Q: What is the target, and where does the binder sit?

A: It is the immunity protein Imm6 from Bacillales. The site spans helices and loops, mixing hydrophobic and acidic side chains. Every structure and binding outcome here comes from computation, with no experimental measurement behind it.

Q: The target sequence is: MIKIETMSIDQQVAFYLGLSENILPLLKESEYFEDARKAIDLCWEWLENKEVTGDEIYYTLDDGTEFAGLFMQMQMDEVPENADKWECIVSAVSFVDKQAYIQNKEPYLPAPIENIDDTLLQYFLDCYNNVMVDGEERIKSLYEFVVSKDGPSKSDILSFIAKN

The starting 72-residue minibinder is: NYRLKFRAIFLPDPLVAAAENNPDFQDEALEIVEDLLAEIRNDPDGDPETEARIEARLERLREIGREIKRAQ

The predicted pose of the binder on its target:
């Protein structure tokens, strides 16, 4: 059972990003894979040093152009099996983006980020389980690892995922 | 749920902007927003405020289409 109240914000971010690392390779053949990789990398960077801004992360979701940014790219990927994978990636990046805005006490958030609420995690996990055959076991295993760590690092999470 | 919520909240504004900047994209933008509106209307948890926002953007896209035809 995942209990969000047992996790700090950094633990929640590490949890989202860790599970997203399982999903991301499954998008490797997508035309938009490299943009997703960059967005997740920027989110890890925020976790590690907190200097990345909400606007910088938001730019990976929506860069003001018609055809770049993960929100549009998710819509334009025509492979039906990728839908839940994109939902995971976009949800994770959006969650981290919201935390970056909160960290800097920004008064105004972009509407998609502002509208995130407590139901996002369960939605993410539902999409993850639609994609990953052993998703429940992976979720529980990573949750237990993350809550055992004070300040989980990217290196710790990636090493855990590689072994499990 | 969130699949529809993200798309319904986010996509209409950048699609309008795309059509304003590139007339060749107006037909595709219109089709996408029409499909979103249909999905929101069929969603039992649909939010009337989101539906109204989509309707406004759909009307803007139709206006852009009329402007393109006038310029031809």
């Amino acid at each position: 059972m995942i209990k969000i109240e047992t996790m700090s914000i950094d633990q929640q971010v590490a949890f989202y990003l860790g599970l997203s690392e399982n999903i991301l390779p499954l998008l490797k053949e997508s035309e938009y894979f490299e943009d997703a990789r960059k967005a997740i990398d920027l989110c890890w960077e925020w976790l590690e040093n907190k200097e990345v801004t909400g606007d910088e992360i938001y730019y990976t979701l929506d860069d003001g152009t018609e055809f770049a940014g993960l929100f549009m790219q998710m819509q334009m990927d025509e492979v039906p099996e990728n839908a839940d994978k994109w939902e995971c990636i976009v949800s994770a990046v959006s969650f981290v983006d919201k935390q970056a805005y909160i960290q800097n006490k920004e008064p105004y958030l972009p509407a998609p980020i502002e509208n995130i609420d407590d139901t996002l995690l369960q939605y993410f996990l539902d999409c993850y389980n639609n994609v990953m055959v052993d998703g429940e076991e992976r979720i529980k295993s990573l949750y237990e690892f993350v809550v055992s760590k004070d300040g989980p690092s990217k290196s710790d999470i990636l090493s855990f995922i590689a072994k499990n | 749920n969130y699949r529809l919520k993200f798309r319904a909240i986010f996509l209409p504004d950048p699609l309008v902007a795309a059509a304003e900047n590139n007339p060749d994209f107006q037909d595709e933008a219109l089709e996408i927003v029409e499909d979103l509106l249909a999905e929101i209307r069929n969603d039992p948890d649909g939010d009337p405020e989101t539906e109204a926002r989509i309707e406004a953007r759909l009307e803007r896209l139709r206006e852009i289409g009329r402007e393109i035809k006038r310029a031809q």

How do they meet?

A: Mostly through the binder's first helix. Its R3 and K5 form salt bridges with target D84 and D117, while its Y2, F6, I9, F10, L11, L15 and A18 lie against the surface. Binder F25, in the second helix, touches target F67.

Q: Gain, loss or no change from F10A+A18I?

A: A predicted gain, making this the parent sequence. Binder A10 retains target F71 and P112 but gives up D62. The larger binder I18 keeps target E66 and adds M72, which binder P14 now touches too. Better coverage of that methionine may help, though neither mutation is tested alone.

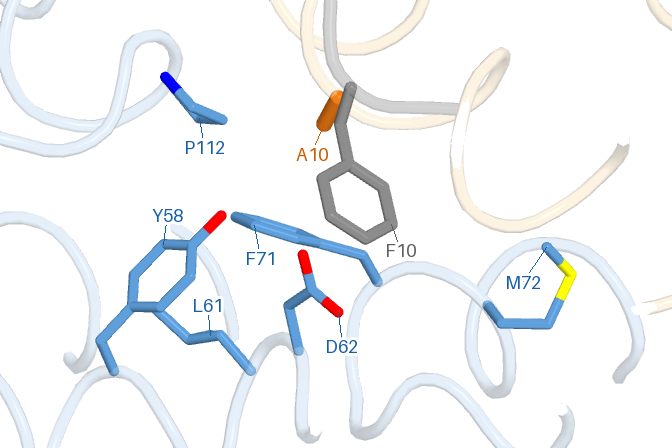
F10A near target D62, F71 and P112, with the old side chain gray, the new one orange and target residues blue. Dashes in these pictures mark polar contacts in a single prediction; the text follows the consensus of the predictions, so the two can differ.

Q: True or false: R3K+F6N+N22R strengthens binding to the target.

A: False; predicted binding gets much weaker, and no reliable complex emerges. In the parent sequence, binder R3 pairs with target D84 and E87, F6 rests on target F71, V90 and S94, and loop residue N22 hydrogen-bonds to target E66. A small polar asparagine probably suits F6's largely hydrophobic patch poorly.

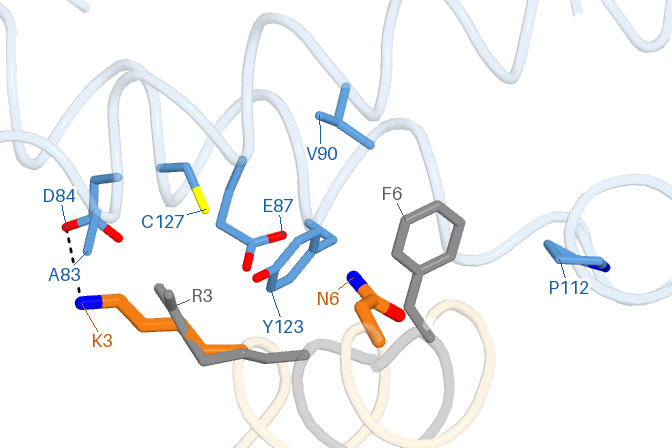
R3K+F6N near target D84, E87 and V90.

Q: Does F6Y+N22D disrupt the binder's association with the target?

A: Yes, modelled association weakens. Binder Y6 keeps target F71 and V90, trading S94 for a hydrogen bond to S91. Binder D22 loses the bond to target E66, plausibly through repulsion between acids, and I18 leaves target M72. Either mutation could be responsible.

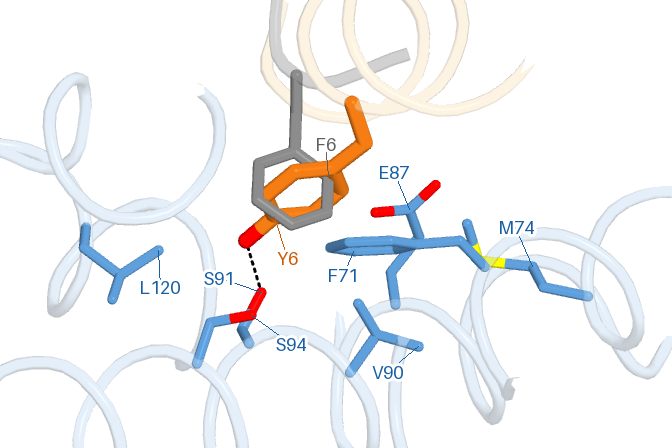
F6Y near target F71, V90 and S91.

Q: Gain, loss or no change from F6V+I18V+N21A?

A: A predicted loss, with the binder's placement uncertain. Valine shortens binder F6 and I18, perhaps leaving target V90 and M72 less well covered. Binder N21 only grazes target E66 in the parent sequence, so it has less to lose.

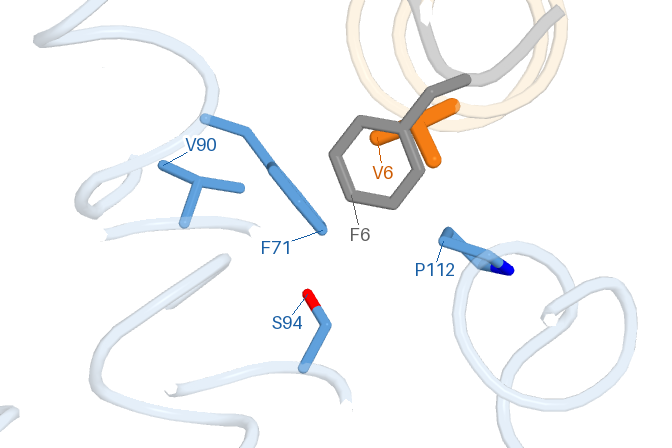
F6V near target F71, V90 and S94.

Q: True or false: Y2L+R3D strengthens binding.

A: False; computed binding gets weaker, without a dependable arrangement. Leucine cannot reproduce binder Y2's hydrogen bond to the backbone of target D117. Aspartate reverses binder R3's charge, probably turning attraction to target D84 and E87 into repulsion.

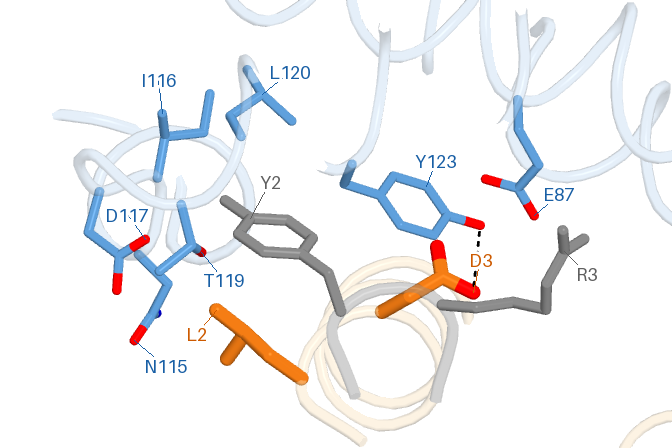
Y2L+R3D near target E87, D117 and Y123.

Q: Does R3L+I9T+L15M disrupt association?

A: Yes, severely in the prediction, which cannot place the binder reliably. Leucine removes the charge behind binder R3's salt bridges. Threonine offers less hydrophobic surface where binder I9 meets target A111, P112 and N115, and methionine is more flexible where L15 meets target M72. Their separate costs are unknown.

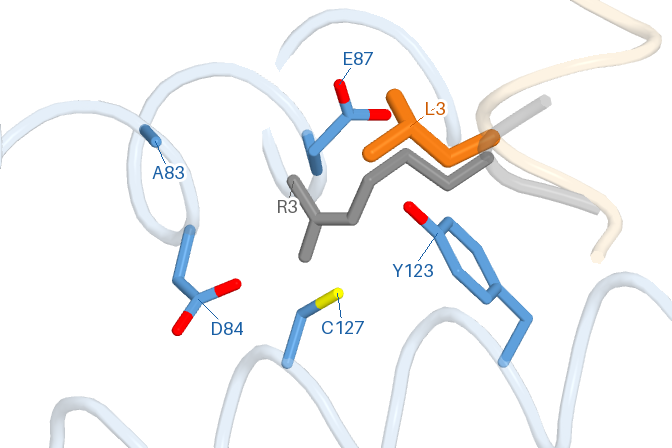
R3L near target D84, E87 and Y123.

Q: Gain, loss or no change from A10F+P14G+I18N?

A: A computed loss, with no settled binding mode. The ring returns at binder position 10, beside target F71 and P112, while two binder residues that touch target M72 are replaced. Flexible glycine and polar asparagine may cover that methionine poorly, so the ring's own effect is unclear.

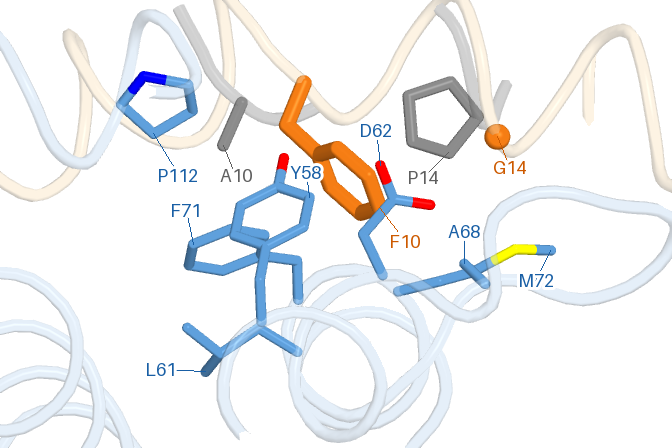
A10F+P14G near target F71, M72 and P112.

Q: True or false: R3Y+F6V strengthens binding.

A: False; binding is expected to weaken. Binder Y3 lies against target M74 and E87 but forms no salt bridges. Binder V6 reaches only target F71, losing V90 and S94. The new packing apparently cannot make up for the lost charge and reach.

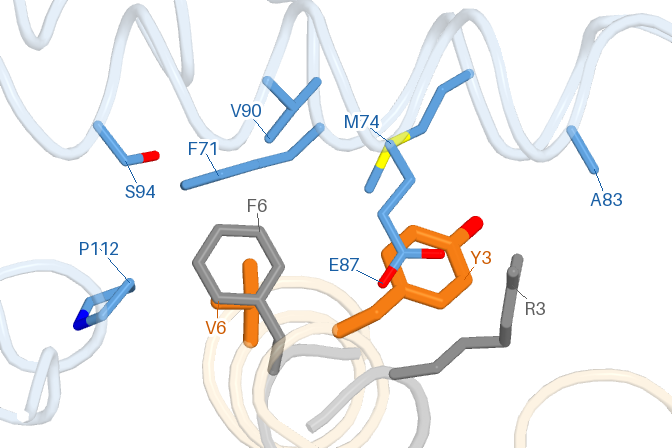
R3Y+F6V near target F71, M74 and E87.

Q: Does A10F+D13E disrupt association?

A: No, predicted association is greatly promoted, and this becomes the parent sequence. The binder shifts, and its position 10 goes from touching target F71 and P112 to fitting among F71, V90, S94 and I116. Binder E13 reaches target P112, where the shorter D13 has no stable partner, and K5 gains a hydrogen bond to target T119. Burying the ring plausibly helps, but the two mutations and the shift cannot be separated.

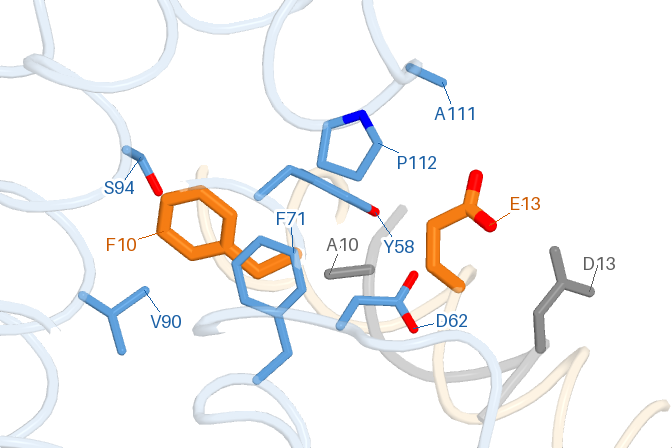
A10F+D13E near target F71, V90, S94 and P112.

Q: Gain, loss or no change from I18N+G65K?

A: A large predicted loss. Binder position 18 trades target E66 for M72. In the third helix, binder G65 skims target F67 and M76, whereas K65 finds no lasting contact. The binder moves, separating its Y2, K5 and F6 from target Q122, T119 and I116 respectively. Either added polarity or lysine's bulk could cause that.

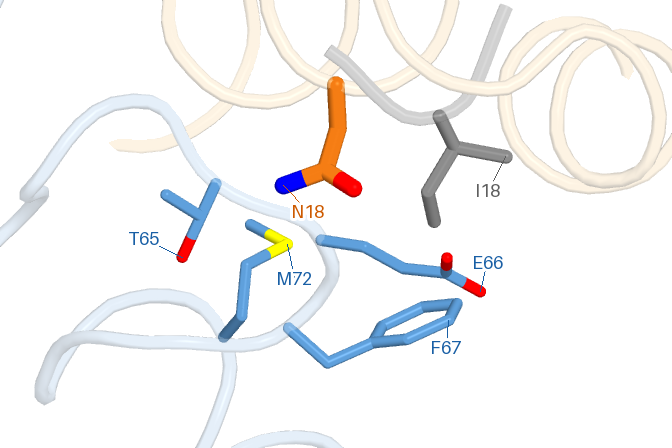
I18N near target E66, F67 and M72.

Q: True or false: L61I+R62H strengthens binding.

A: False; modelled binding gets weaker. In the binder's third helix, position 61 keeps target M72, while position 62 exchanges a hydrogen bond to target Q75's backbone for one to E78 and packing against M76. Binder K5 loses target D117 and T119, which may outweigh the new contacts.

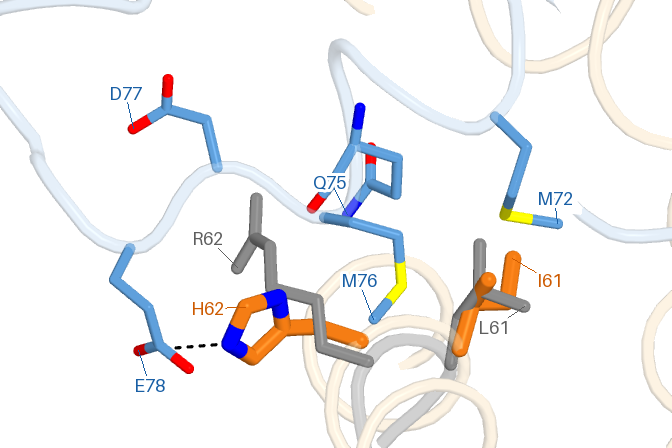
L61I+R62H near target M72, Q75 and E78.

Q: Does F6Y+E28Q+P48A disrupt association?

A: No, computed association improves, and all three enter the parent sequence. Binder Y6 preserves the ring's contacts with target I116, T119, L120 and Y123, adding hydrogen bonds to D117, T119 and the backbones of D117 and L120. Binder positions 28 and 48 have no steady target partner before or after.

Q: How does that compare with the earlier F6Y?

A: There the ring faces target F71 and V90, and N22D accompanies it. Since the shift with A10F+D13E it has different neighbours, which seem to suit a hydroxyl, though neither design isolates it.

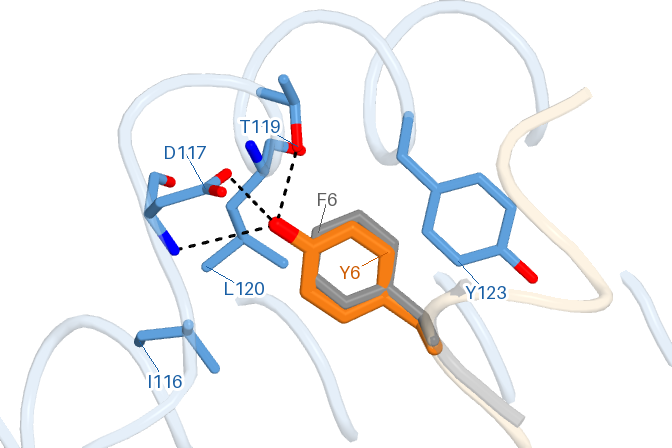
F6Y near target D117, T119 and L120.

Q: Gain, loss or no change from F25L+N42A?

A: A predicted gain, and both second-helix mutations join the parent sequence. Binder L25 keeps target F67 and adds E66, while position 42 stays off the interface. Binder L11, P14 and L15 gain target F71, P112 and F67 respectively, although E13 leaves target P112. The smaller leucine may let the helices settle closer, but N42A could also contribute.

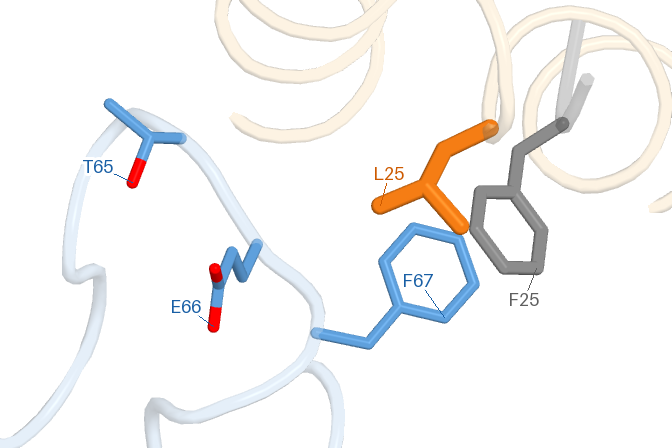
F25L near target T65, E66 and F67.

Q: True or false: Y2F+I18K strengthens binding.

A: False; predicted binding falls sharply, and the complex is poorly defined. Binder Y2, against target T119, Q122 and Y123, loses its hydroxyl. Binder I18 nestles among target T65, E66, F67 and M72, where burying a charged lysine could be costly despite the nearby acid.

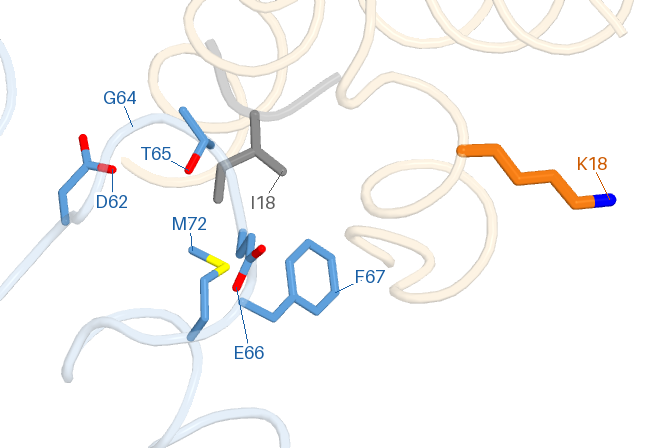
I18K, overlaid on the parent sequence's pose, near target E66, F67 and M72.

Q: Does Y2H+F10L disrupt association?

A: Yes, association is predicted to weaken. Binder H2 keeps target Y123 but loses T119 and Q122. Binder L10 touches target F71 and P112, giving up V90, S94 and I116. Both smaller side chains appear to fill their sites less completely.

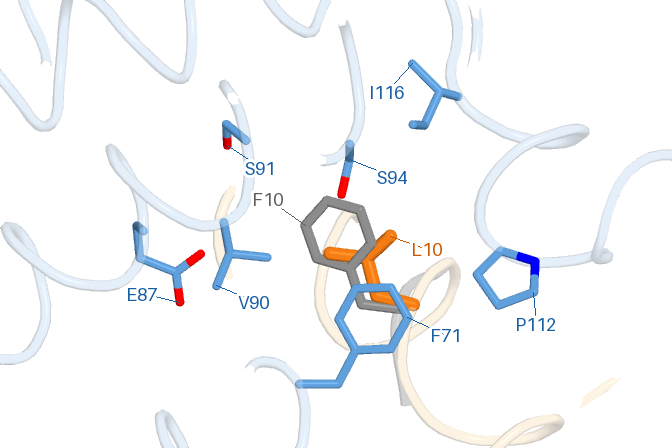
F10L near target F71, V90, P112 and I116.

Q: Gain, loss or no change from Y6I+I18A?

A: A large computed loss, leaving no trustworthy placement. Isoleucine lacks the ring and hydroxyl that binder Y6 sets against target D117, T119 and L120. Alanine probably cannot span target T65, E66, F67 and M72 as binder I18 does.

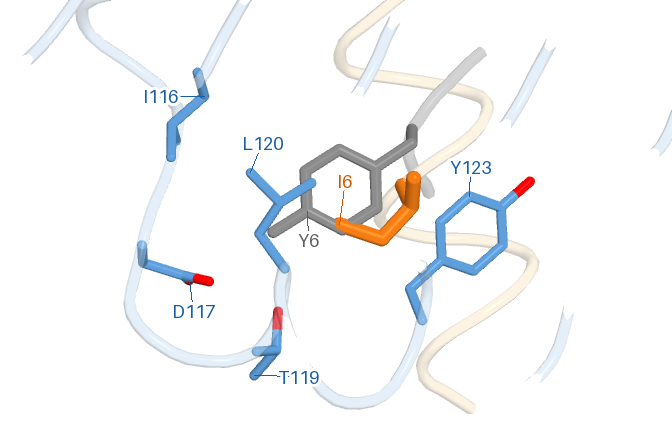
Y6I near target D117, T119 and Y123.

Q: True or false: F10H+P14R+A29I strengthens binding.

A: False; expected binding is far weaker, and the geometry is unresolved. Histidine makes binder position 10 more polar beside target F71 and V90. Arginine may crowd the spot where compact binder P14 meets target D62, F71 and P112. Binder A29 only brushes target F67, so its role is unclear.

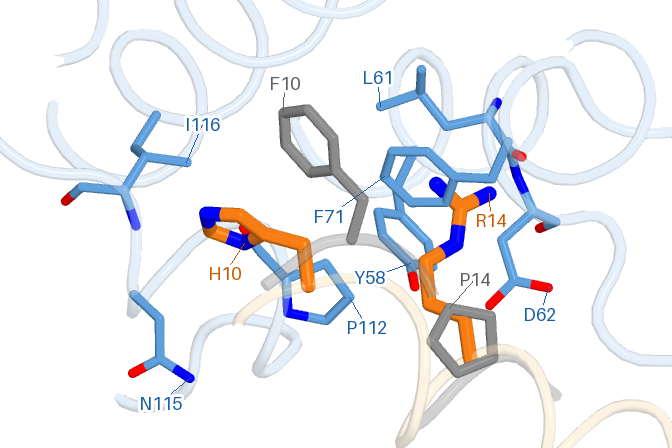
F10H+P14R, overlaid on the parent sequence's pose, near target D62, F71 and P112.

Q: Does R3G+N22G disrupt association?

A: Yes, modelled association suffers greatly. Binder G3 loses the salt bridges to target D84 and E87 and scarcely reaches Y123. Binder G22 loses the hydrogen bond to target T65's backbone. Binder L11, P14 and L15 also shed contacts, suggesting that the loosening spreads along the helix.

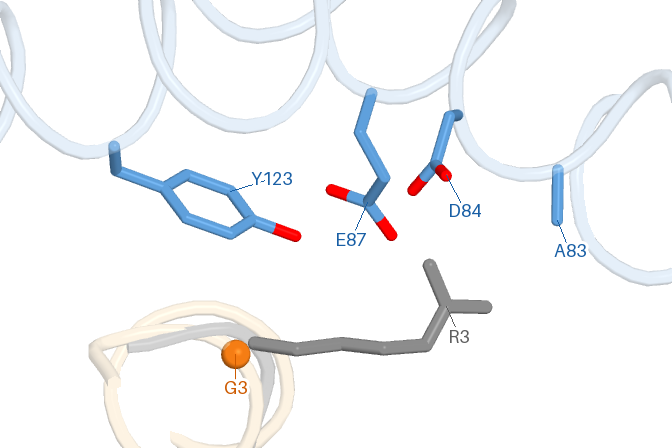
R3G near target D84, E87 and Y123.

Q: Gain, loss or no change from I9R+L15V+A17V?

A: A large predicted loss, with no convincing complex. A long, charged side chain replaces binder I9 against target P112 and N115. Valine shortens binder L15, which meets target F67 and M72, and enlarges A17, which just reaches target G64. Valine also favors helices less, so any of the three could contribute.

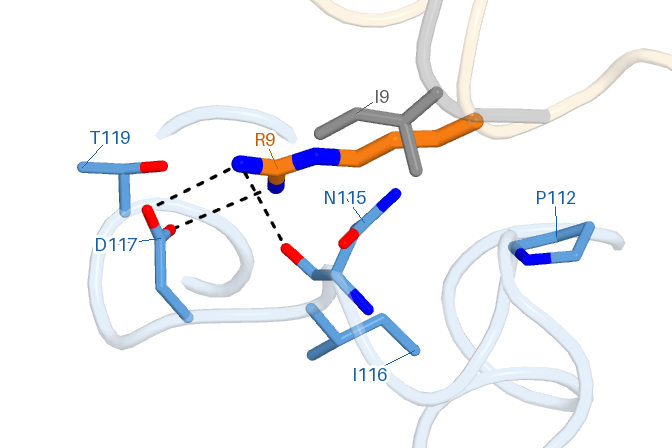
I9R near target P112, N115 and D117.

Q: Which design is best overall?

A: The one produced by F25L+N42A, with a confidently modelled interface and far better predicted binding than the start. Altogether it carries F6Y+D13E+A18I+F25L+E28Q+N42A+P48A, with F10 restored.

Its sequence is: NYRLKYRAIFLPEPLVAIAENNPDLQDQALEIVEDLLAEIRADPDGDAETEARIEARLERLREIGREIKRAQ

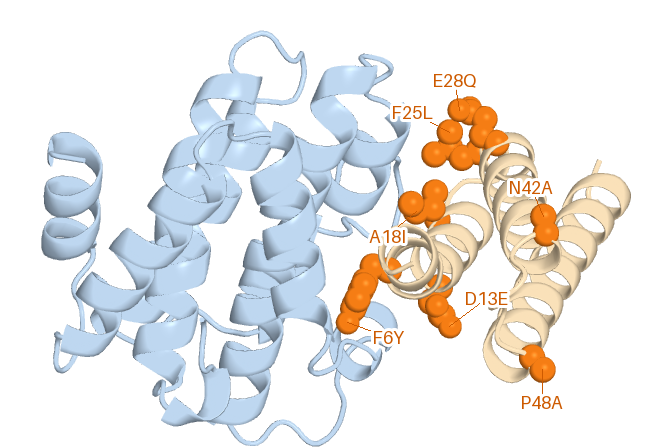
The final complex, with the target pale blue, the binder pale orange and side chains that differ from the start as orange spheres.

Q: What does this target want from a binder?

A: The predictions favor a helix with positive charge near its start: binder R3 for target D84 and E87, and K5 for target D117. They favor aromatic rings nearby, with binder Y2 against target Y123, Y6 hydrogen-bonding around target D117 and T119, and F10 among target F71, V90 and I116.

Alongside these, they favor binder I9 and compact P14 against target P112, and aliphatic L15, I18 and L25 over the patch formed by target F67 and M72. Binder N22 adds a neutral hydrogen bond to the target loop at T65.

Since the mutations come in groups, individual preferences remain inferences. Still, the predictions disfavor designs that replace binder R3, remove the ring at position 6, shrink I18, or put polar or charged side chains at positions 9, 10 and 18.